Biochemist: The target is an HNH domain-containing protein from Clostridium: MDEIKLCEICGSNHLIETHHVIKRKQAKYLENCKLNLINLCWDHHKGTYGVHGKYGHALDQKLKADLQRNFETIFGYKEEFTREDIRKHLGISQGDVNKLCRTLKSQGGIFYQEDIIRACMGGKLVIEEGVNNEGYKNQILGC

The starting nanobody, numbered sequentially, is: EVQLVESGGGVVQPGGSLRLSCVASRITFRINVMAWYRQTPGNQRDWLATIIFNGNAFYADSVKGRFTVSRDNAKNTVYLQMNSLRPEDTALYYCRDATGKYWGQGTLVTVSS

Here is the predicted structure of the unmutated complex.
């Protein structure tokens, strides 16, 4: 409740703004997902090396990679989830989870782990250089 | 090199309680998502609980109502409070962040009469 807004990269309190890691137009259902929101100072938001700056690609990719690892932790413990599981785990509204789930195929009200993680990343996974989809699947599923 | 270190394991009688700690080192900003697992000999690791940086938590059915996960962001520490312990809770307990690729030594909990 008494949380002070600081830059989550450097701890500065200078011109803090909330940044959507996955843009709203890529995944509207994440617009209010707190995991997708990060507070950034001017330097890390709009400065030269900030996410919107001239040389911001590296920071942007790091934020996306970190976000994906959080979703992998949240959904990595089993392969199948219900809509209610997804809603509770993401802490999003019923309307938002309905929008998310409309992007997914289901069988009997069951949604699949990799599909959920991909949707949480706006449809595009961050994959390490040199790792194909088979390598990624082995990393997440452990096989 | 980020490292998570588990502690607080021990020997306890059935019905007893233990509190495990998971201390994160080398974190430059907030802790994001952390999870507890356990493993018995000859079995896969079982997920127990996950806690998100805002304090929201969710649990496996096998431990719901008996185990509580909490966090102290100022200390970069996550706790697992285990109550009403049973012999089948005997296991190595691990905490993890998203990297999950390498497991540490864990902390041993033994529940026996």
């Amino acid at each position: 409740m008494d949380e002070i807004k600081l830059c989550e990269i450097c701890g500065s309190n200078h011109l803090i703004e909330t940044h959507h890691v996955i843009k709203r137009k890529q995944a509207k259902y994440l617009e209010n997902c707190k995991l997708n929101l990060i507070n950034l100072c001017w330097d890390h938001h709009k400065g030269t090396y900030g996410v919107h700056g001239k040389y911001g690609h590296a920071l942007d990719q790091k934020l996306k990679a970190d976000l994906q690892r959080n979703f992998e932790t949240i959904f990595g413990y089993k392969e199948e989830f219900t809509r209610e599981d997804i809603r509770k785990h993401l802490g999003i509204s019923q309307g938002d989870v309905n929008k998310l789930c409309r992007t997914l195929k289901s069988q009997g009200g069951i949604f699949y782990q990799e599909d959920i993680i991909r949707a949480c990343m706006g449809g595009k996974l961050v994959i390490e250089e040199g790792v194909n989809n088979e390598g990624y699947k082995n990393q997440i599923l452990g096989c | 090199e980020v490292q998570l270190v588990e502690s607080g394991g021990g020997v306890v009688q059935p019905g007893g309680s233990l509190r495990l700690s998971c201390v994160a080192s080398r974190i430059t900003f907030r802790i994001n998502v952390m999870a507890w697992y356990r493993q018995t000999p000859g079995n896969q690791r079982d997920w127990l609980a996950t806690i998100i940086f805002n304090g929201n938590a969710f649990y496996a059915d096998s431990v719901k109502g008996r185990f509580t996960v909490s966090r102290d962001n100022a200390k970069n520490t996550v706790y697992l409070q285990m109550n009403s312990l049973r012999p089948e809770d005997t296991a190595l307990y691990y905490c993890r962040d998203a990297t999950g690729k390498y497991w540490g030594q864990g902390t041993l909990v033994t529940v026996s009469s």

Structural biologist: Every structure and binding outcome here is computed, not measured.

Biochemist: What does glycine 100 to histidine do in the nanobody's CDR3?

Structural biologist: Gly100 has no lasting target contact, and predicted affinity is essentially unchanged. His100 finds no partner either. The pose shifts, bringing binder Phe58 against target Ile74 and Thr99 against target Asp66, while Phe29 leaves target Glu8. The starting design remains the baseline.

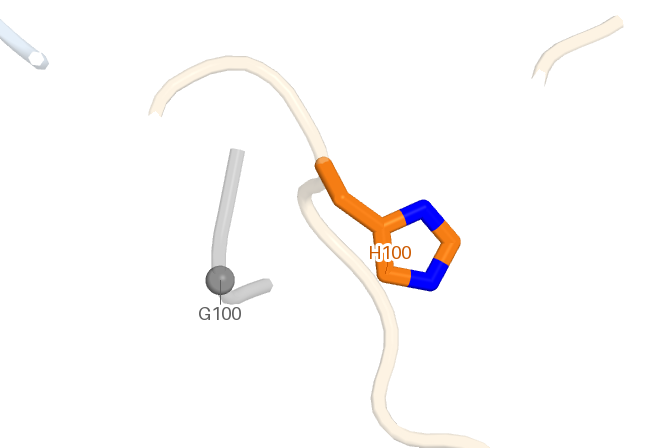
Glycine 100 to histidine, with the old binder overlaid on the new pose and no target residue near enough to draw; close-ups show old side chains gray, new ones orange and target residues blue. Throughout, dashed lines are the polar contacts of just the one model drawn; the text goes by what most predictions agree on, which may be fewer bonds.

Biochemist: And isoleucine 52 to phenylalanine, in CDR2?

Structural biologist: Ile52 grazes target Leu35, Ile74 and His89. The mutant is predicted to bind worse and has no reliable pose. The ring may be too bulky for that space.

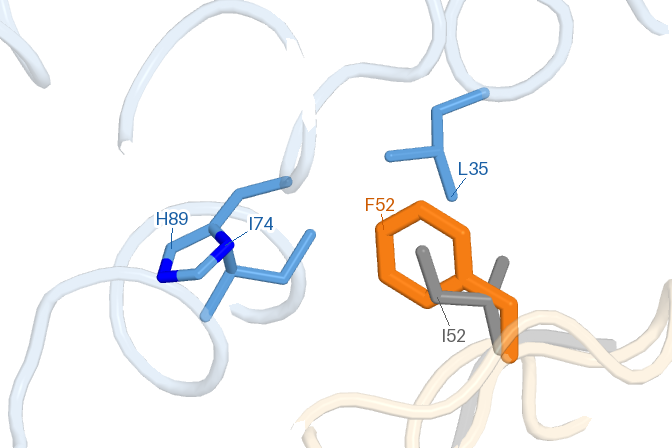
Isoleucine 52 to phenylalanine, overlaid on the earlier pose, with target Leu35, Ile74 and His89.

Biochemist: What about valine 33 to glycine, in CDR1?

Structural biologist: Val33 rests against target Asn70, Thr73 and Ile74, with a backbone hydrogen bond to Asn70. Computed binding goes down sharply, and the docking becomes uncertain. Glycine probably removes central packing and loosens the loop.

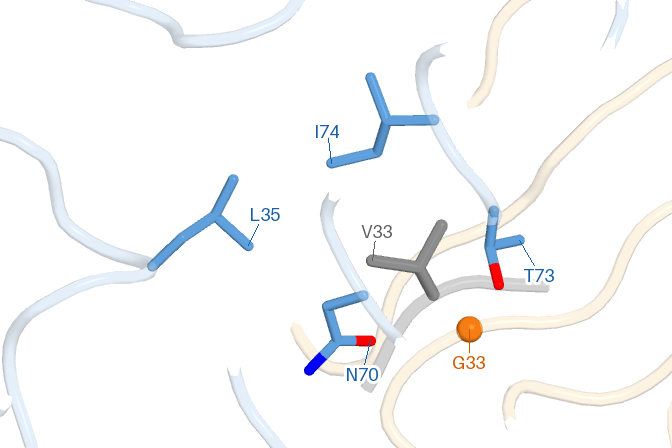
Valine 33 to glycine, with target Leu35, Asn70, Thr73 and Ile74.

Biochemist: Take valine 33 to asparagine, alanine 35 to tyrosine and alanine 98 to tyrosine together.

Structural biologist: Besides Val33's contacts, binder Ala35 brushes target Thr73, while Ala98 lies against target Arg69 and hydrogen-bonds through its backbone to Thr73. Predicted affinity decreases greatly, with no dependable pose. Lost hydrophobic packing or crowding by the tyrosines could be responsible.

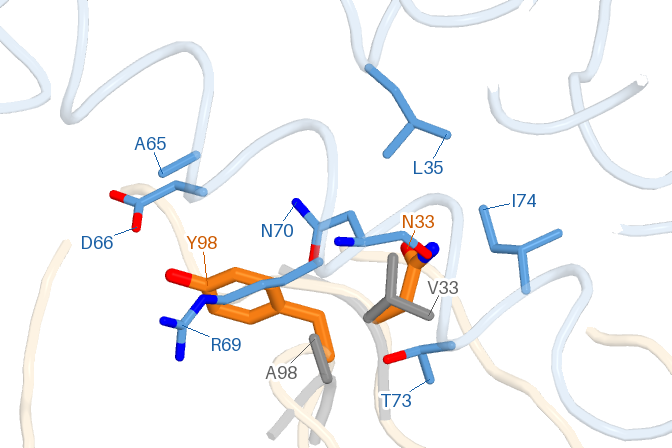
Valine 33 to asparagine and alanine 98 to tyrosine, overlaid on the earlier pose, with target residues including Arg69, Asn70 and Thr73.

Biochemist: How about valine 33 to isoleucine, isoleucine 52 to leucine and alanine 98 to arginine?

Structural biologist: The original residues span the target surface from Leu35 to Arg69, Thr73 and Ile74. This mutant is predicted to bind much worse, and its placement is unresolved. Arginine near target Arg69 could bring repulsion as well as bulk, but no mutation is isolated.

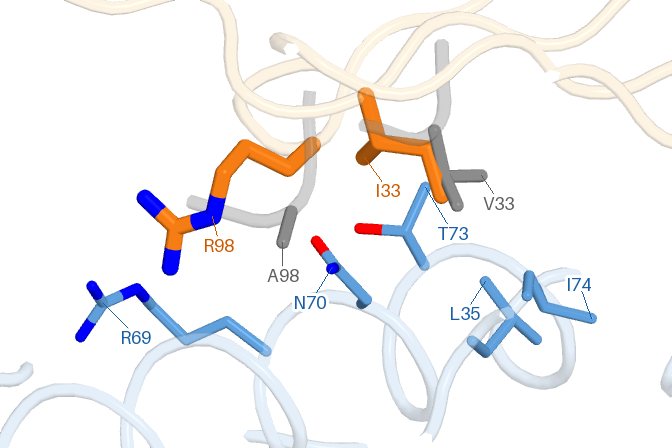
Valine 33 to isoleucine and alanine 98 to arginine, with target Leu35, Arg69, Asn70, Thr73 and Ile74.

Biochemist: And alanine 35 to tyrosine, phenylalanine 58 to glutamine and threonine 99 to valine?

Structural biologist: Phe58, in CDR2, leans on target His89, while Ala35 and Thr99 just reach target Thr73 and Arg69, respectively. The combination is expected to reduce affinity severely, and no clear pose emerges. Losing the ring at 58 or crowding position 35 might explain it.

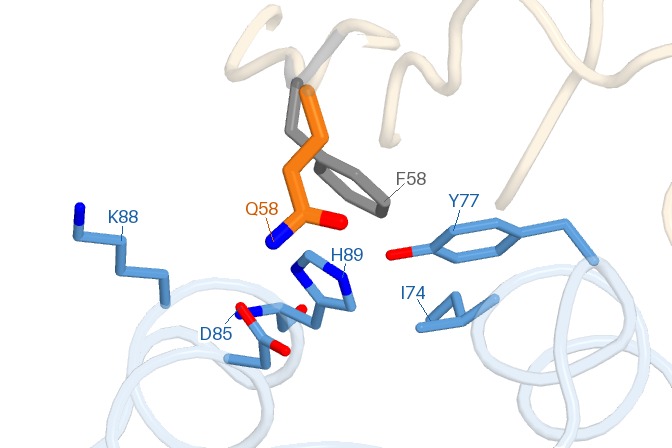
Phenylalanine 58 to glutamine, overlaid on the earlier pose, with target residues including Ile74, Tyr77 and His89.

Biochemist: What does alanine 98 to isoleucine do alone?

Structural biologist: Ala98 meets target Arg69 and Thr73, both on one helix. Predicted affinity is far lower, without a trustworthy pose. The loop probably lies too close to that helix for a large side chain, consistent with the tyrosine and arginine mutants.

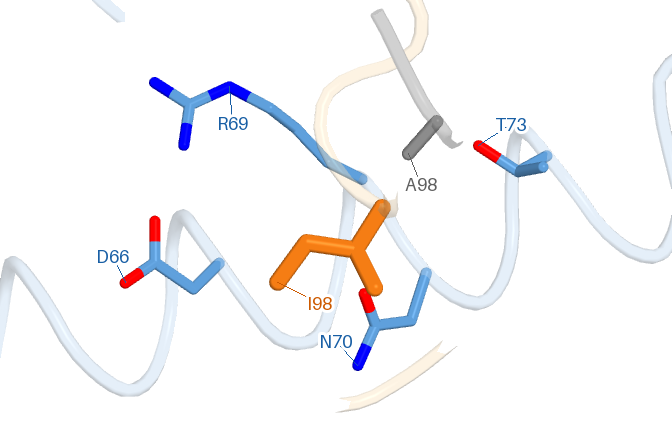
Alanine 98 to isoleucine, with target Asp66, Arg69, Asn70 and Thr73.

Biochemist: Consider phenylalanine 29 to tyrosine, isoleucine 52 to valine and aspartate 97 to serine.

Structural biologist: Phe29 contacts target Glu8, Ile52 makes only light contacts, and Asp97 skims target Thr73. Computed binding stays about level, so the baseline stands. Tyr29 keeps Glu8, Val52 meets target Ile74, binder Asn32 reaches target Leu35, and Ser97 has no steady partner. Similar shapes at 29 and 52 seem tolerated.

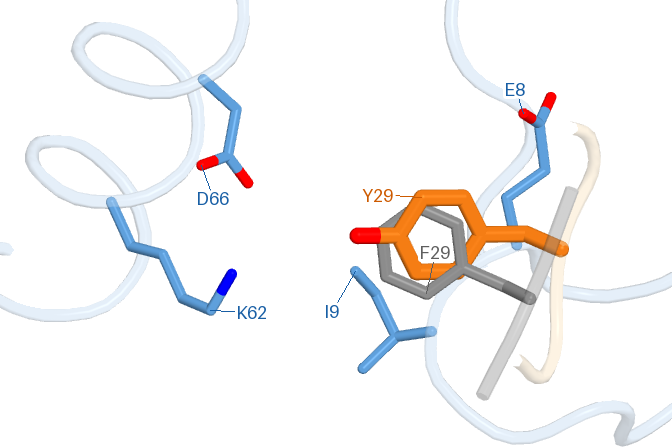
Phenylalanine 29 to tyrosine, with target Glu8, Ile9, Lys62 and Asp66.

Biochemist: What about aspartate 97 to tyrosine?

Structural biologist: Asp97, in CDR3, only skims target Thr73. Predicted affinity increases greatly, making this mutant the baseline. Tyr97 lies against target Arg69 and hydrogen-bonds to the backbone of target Asp66, though binder Phe29 loses Glu8. The long aromatic side chain probably reaches helix surface that aspartate and serine cannot.

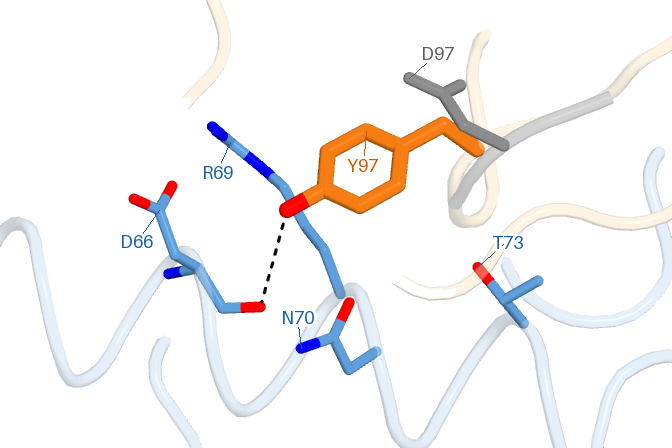
Aspartate 97 to tyrosine, with target Asp66, Arg69, Asn70 and Thr73.

Biochemist: And threonine 28 to serine, phenylalanine 53 to leucine and phenylalanine 58 to leucine?

Structural biologist: In this baseline, Thr28 hydrogen-bonds to target Lys62, Phe53 covers target Leu35, and Phe58 touches target Tyr77 and His89. Computed binding goes down steeply. Ser28 loses its bond, Leu53 contacts target Lys34 instead, and Leu58 keeps only His89. Any of these changes could contribute.

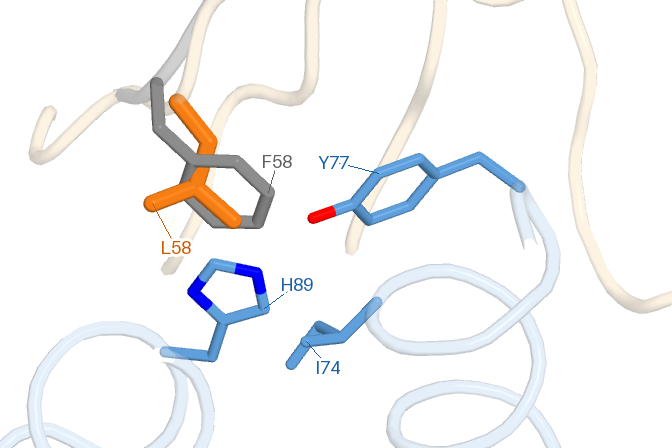
Phenylalanine 58 to leucine, with target Ile74, Tyr77 and His89.

Biochemist: How do phenylalanine 29 to tyrosine, asparagine 32 to leucine and glycine 100 to histidine fare?

Structural biologist: Phe29 now lacks a steady partner, while Asn32 and Gly100 graze target Asn70 and Gln139, respectively. The mutant is predicted to bind better and becomes the baseline. In a shifted pose, Tyr29 meets target Glu8, Leu32 meets target Leu35, and His100 stays free. Binder Asn56 hydrogen-bonds to the backbone of target Lys88, Ala98 trades Arg69 and Thr73 for Asn70, and Arg30 comes near the like-charged target Lys34. The hydrophobic leucine pairing plausibly helps, though it is not tested alone.

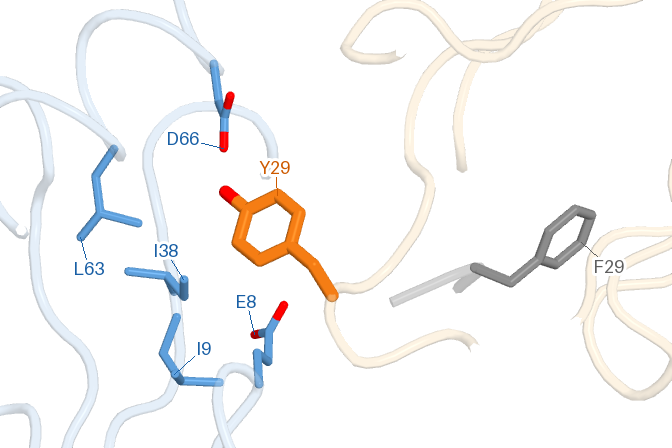
Phenylalanine 29 to tyrosine, with the old binder overlaid on the new pose and target residues including Glu8 and Ile9.

Biochemist: What of tyrosine 29 to leucine, isoleucine 52 to proline and phenylalanine 58 to tyrosine?

Structural biologist: Tyr29 contacts target Glu8, Ile52 contacts target Ile74, and Phe58 nestles among target Ile74, Tyr77 and His89. Predicted affinity is much lower. The pose moves, Leu29 and Pro52 lose those contacts, and binder Asn56 loses its hydrogen bond. Tyr58 bonds to the Ile74 backbone, and binder Arg30 to the target Leu35 backbone, apparently without making up for the losses.

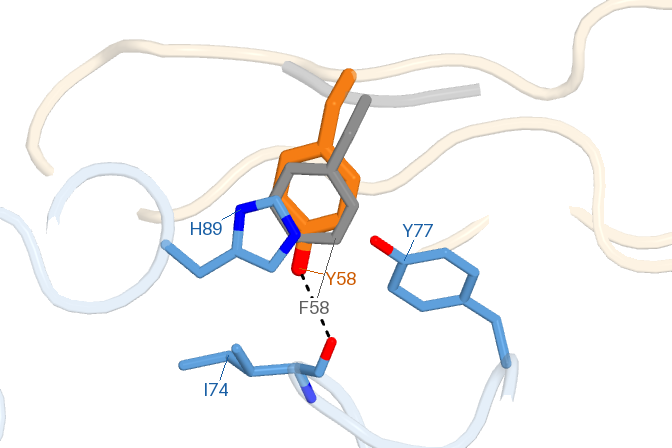
Phenylalanine 58 to tyrosine, with target Ile74, Tyr77 and His89.

Biochemist: And phenylalanine 58 to isoleucine alone?

Structural biologist: Phe58 has those same target partners, and predicted affinity decreases. Ile58 retains Tyr77 and His89 but misses Ile74, suggesting that a broad ring spans this patch more fully.

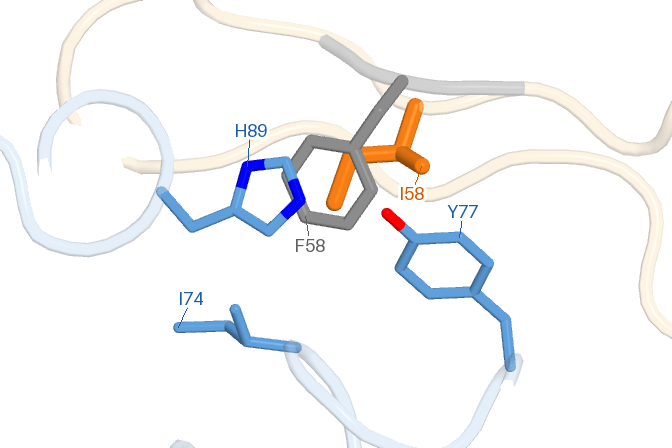
Phenylalanine 58 to isoleucine, with target Ile74, Tyr77 and His89.

Biochemist: Take valine 33 to glutamate, phenylalanine 53 to valine and threonine 99 to glutamine.

Structural biologist: Val33 sits on target Asn70, Thr73 and Ile74, Phe53 on target Lys34 and Leu35, and Thr99 on target Asp66. Computed binding goes down sharply, leaving no credible pose. Burying a charge at 33 is a likely cost, though the other mutations may matter.

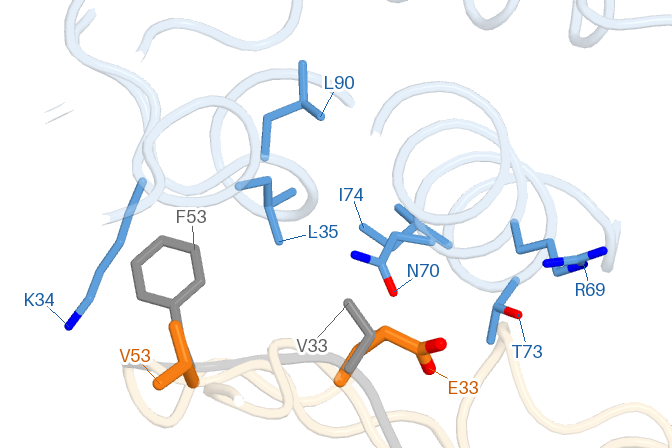
Valine 33 to glutamate and phenylalanine 53 to valine, overlaid on the earlier pose, with target residues including Lys34, Leu35, Asn70 and Ile74.

Biochemist: What about phenylalanine 53 to isoleucine, tyrosine 97 to aspartate and lysine 101 to aspartate?

Structural biologist: Phe53 touches target Lys34 and Leu35, Tyr97 no longer has a steady contact, and Lys101, in CDR3, sits near the like-charged target Arg69. The set is expected to enhance affinity and becomes the baseline. Ile53 keeps Lys34, Asp97 has no stable partner, and Asp101 rests against Arg69. Binder Val33 gains target Leu35, Arg96 hydrogen-bonds to target Thr73, and Arg30 leaves Lys34 and gains a backbone hydrogen bond to target Glu8. Relieved charge repulsion may help, but the mutations cannot be separated.

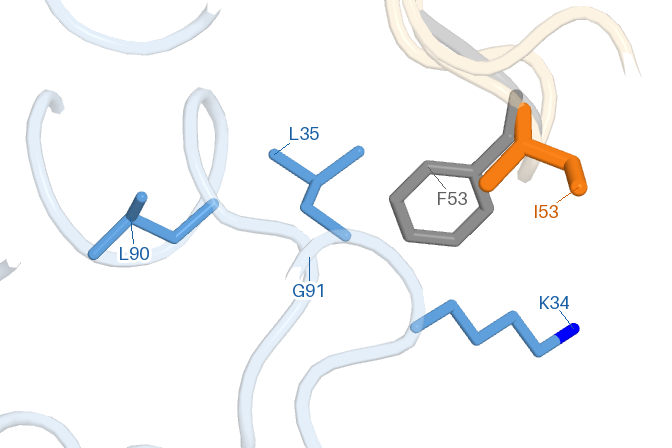
Phenylalanine 53 to isoleucine, with target Lys34, Leu35, Leu90 and Gly91.

Biochemist: Which design is best overall?

Structural biologist: That last mutant, predicted to bind far better than the start, with a confidently modelled interface. It carries Tyr29, Leu32, Ile53, His100 and Asp101: EVQLVESGGGVVQPGGSLRLSCVASRITYRILVMAWYRQTPGNQRDWLATIIINGNAFYADSVKGRFTVSRDNAKNTVYLQMNSLRPEDTALYYCRDATHDYWGQGTLVTVSS

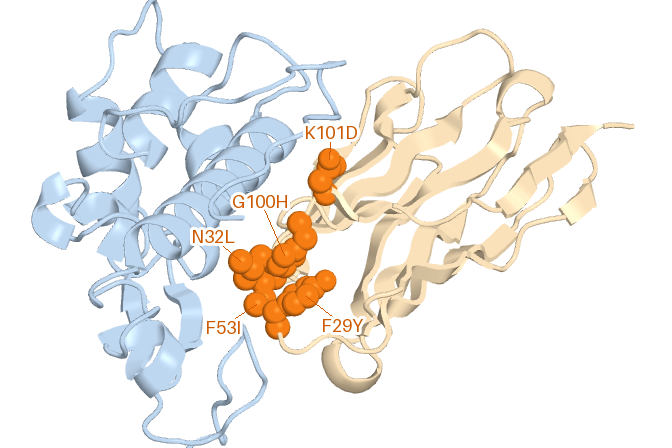
The final complex, with the target pale blue, the binder pale orange and side chains differing from the start as orange spheres.

Biochemist: So what does this target want from a binder?

Structural biologist: The predictions favor a hydrophobic centre: binder Leu32, Val33 and Ile52 over target Leu35 and Ile74, with aromatic Trp47 against target Tyr77 and Phe58 across Ile74, Tyr77 and His89. Around it, binder Thr28, Tyr29 and Arg30 hold the target's Glu8 loop, Arg30 through a salt bridge. Polar Arg96 and Thr99 hydrogen-bond to the helix bearing target Arg69, Asn70 and Thr73, where small Ala98 fits and acidic Asp101 appears to suit Arg69. Tyrosine at 97 helps in one pose but seems dispensable later.

The predictions argue against glycine at 33, phenylalanine at 52, isoleucine at 58 and bulk at 98. Less certainly, since the evidence comes from combined mutations, they disfavor polar residues at 33, tyrosine at 35 and positive charge facing target Arg69.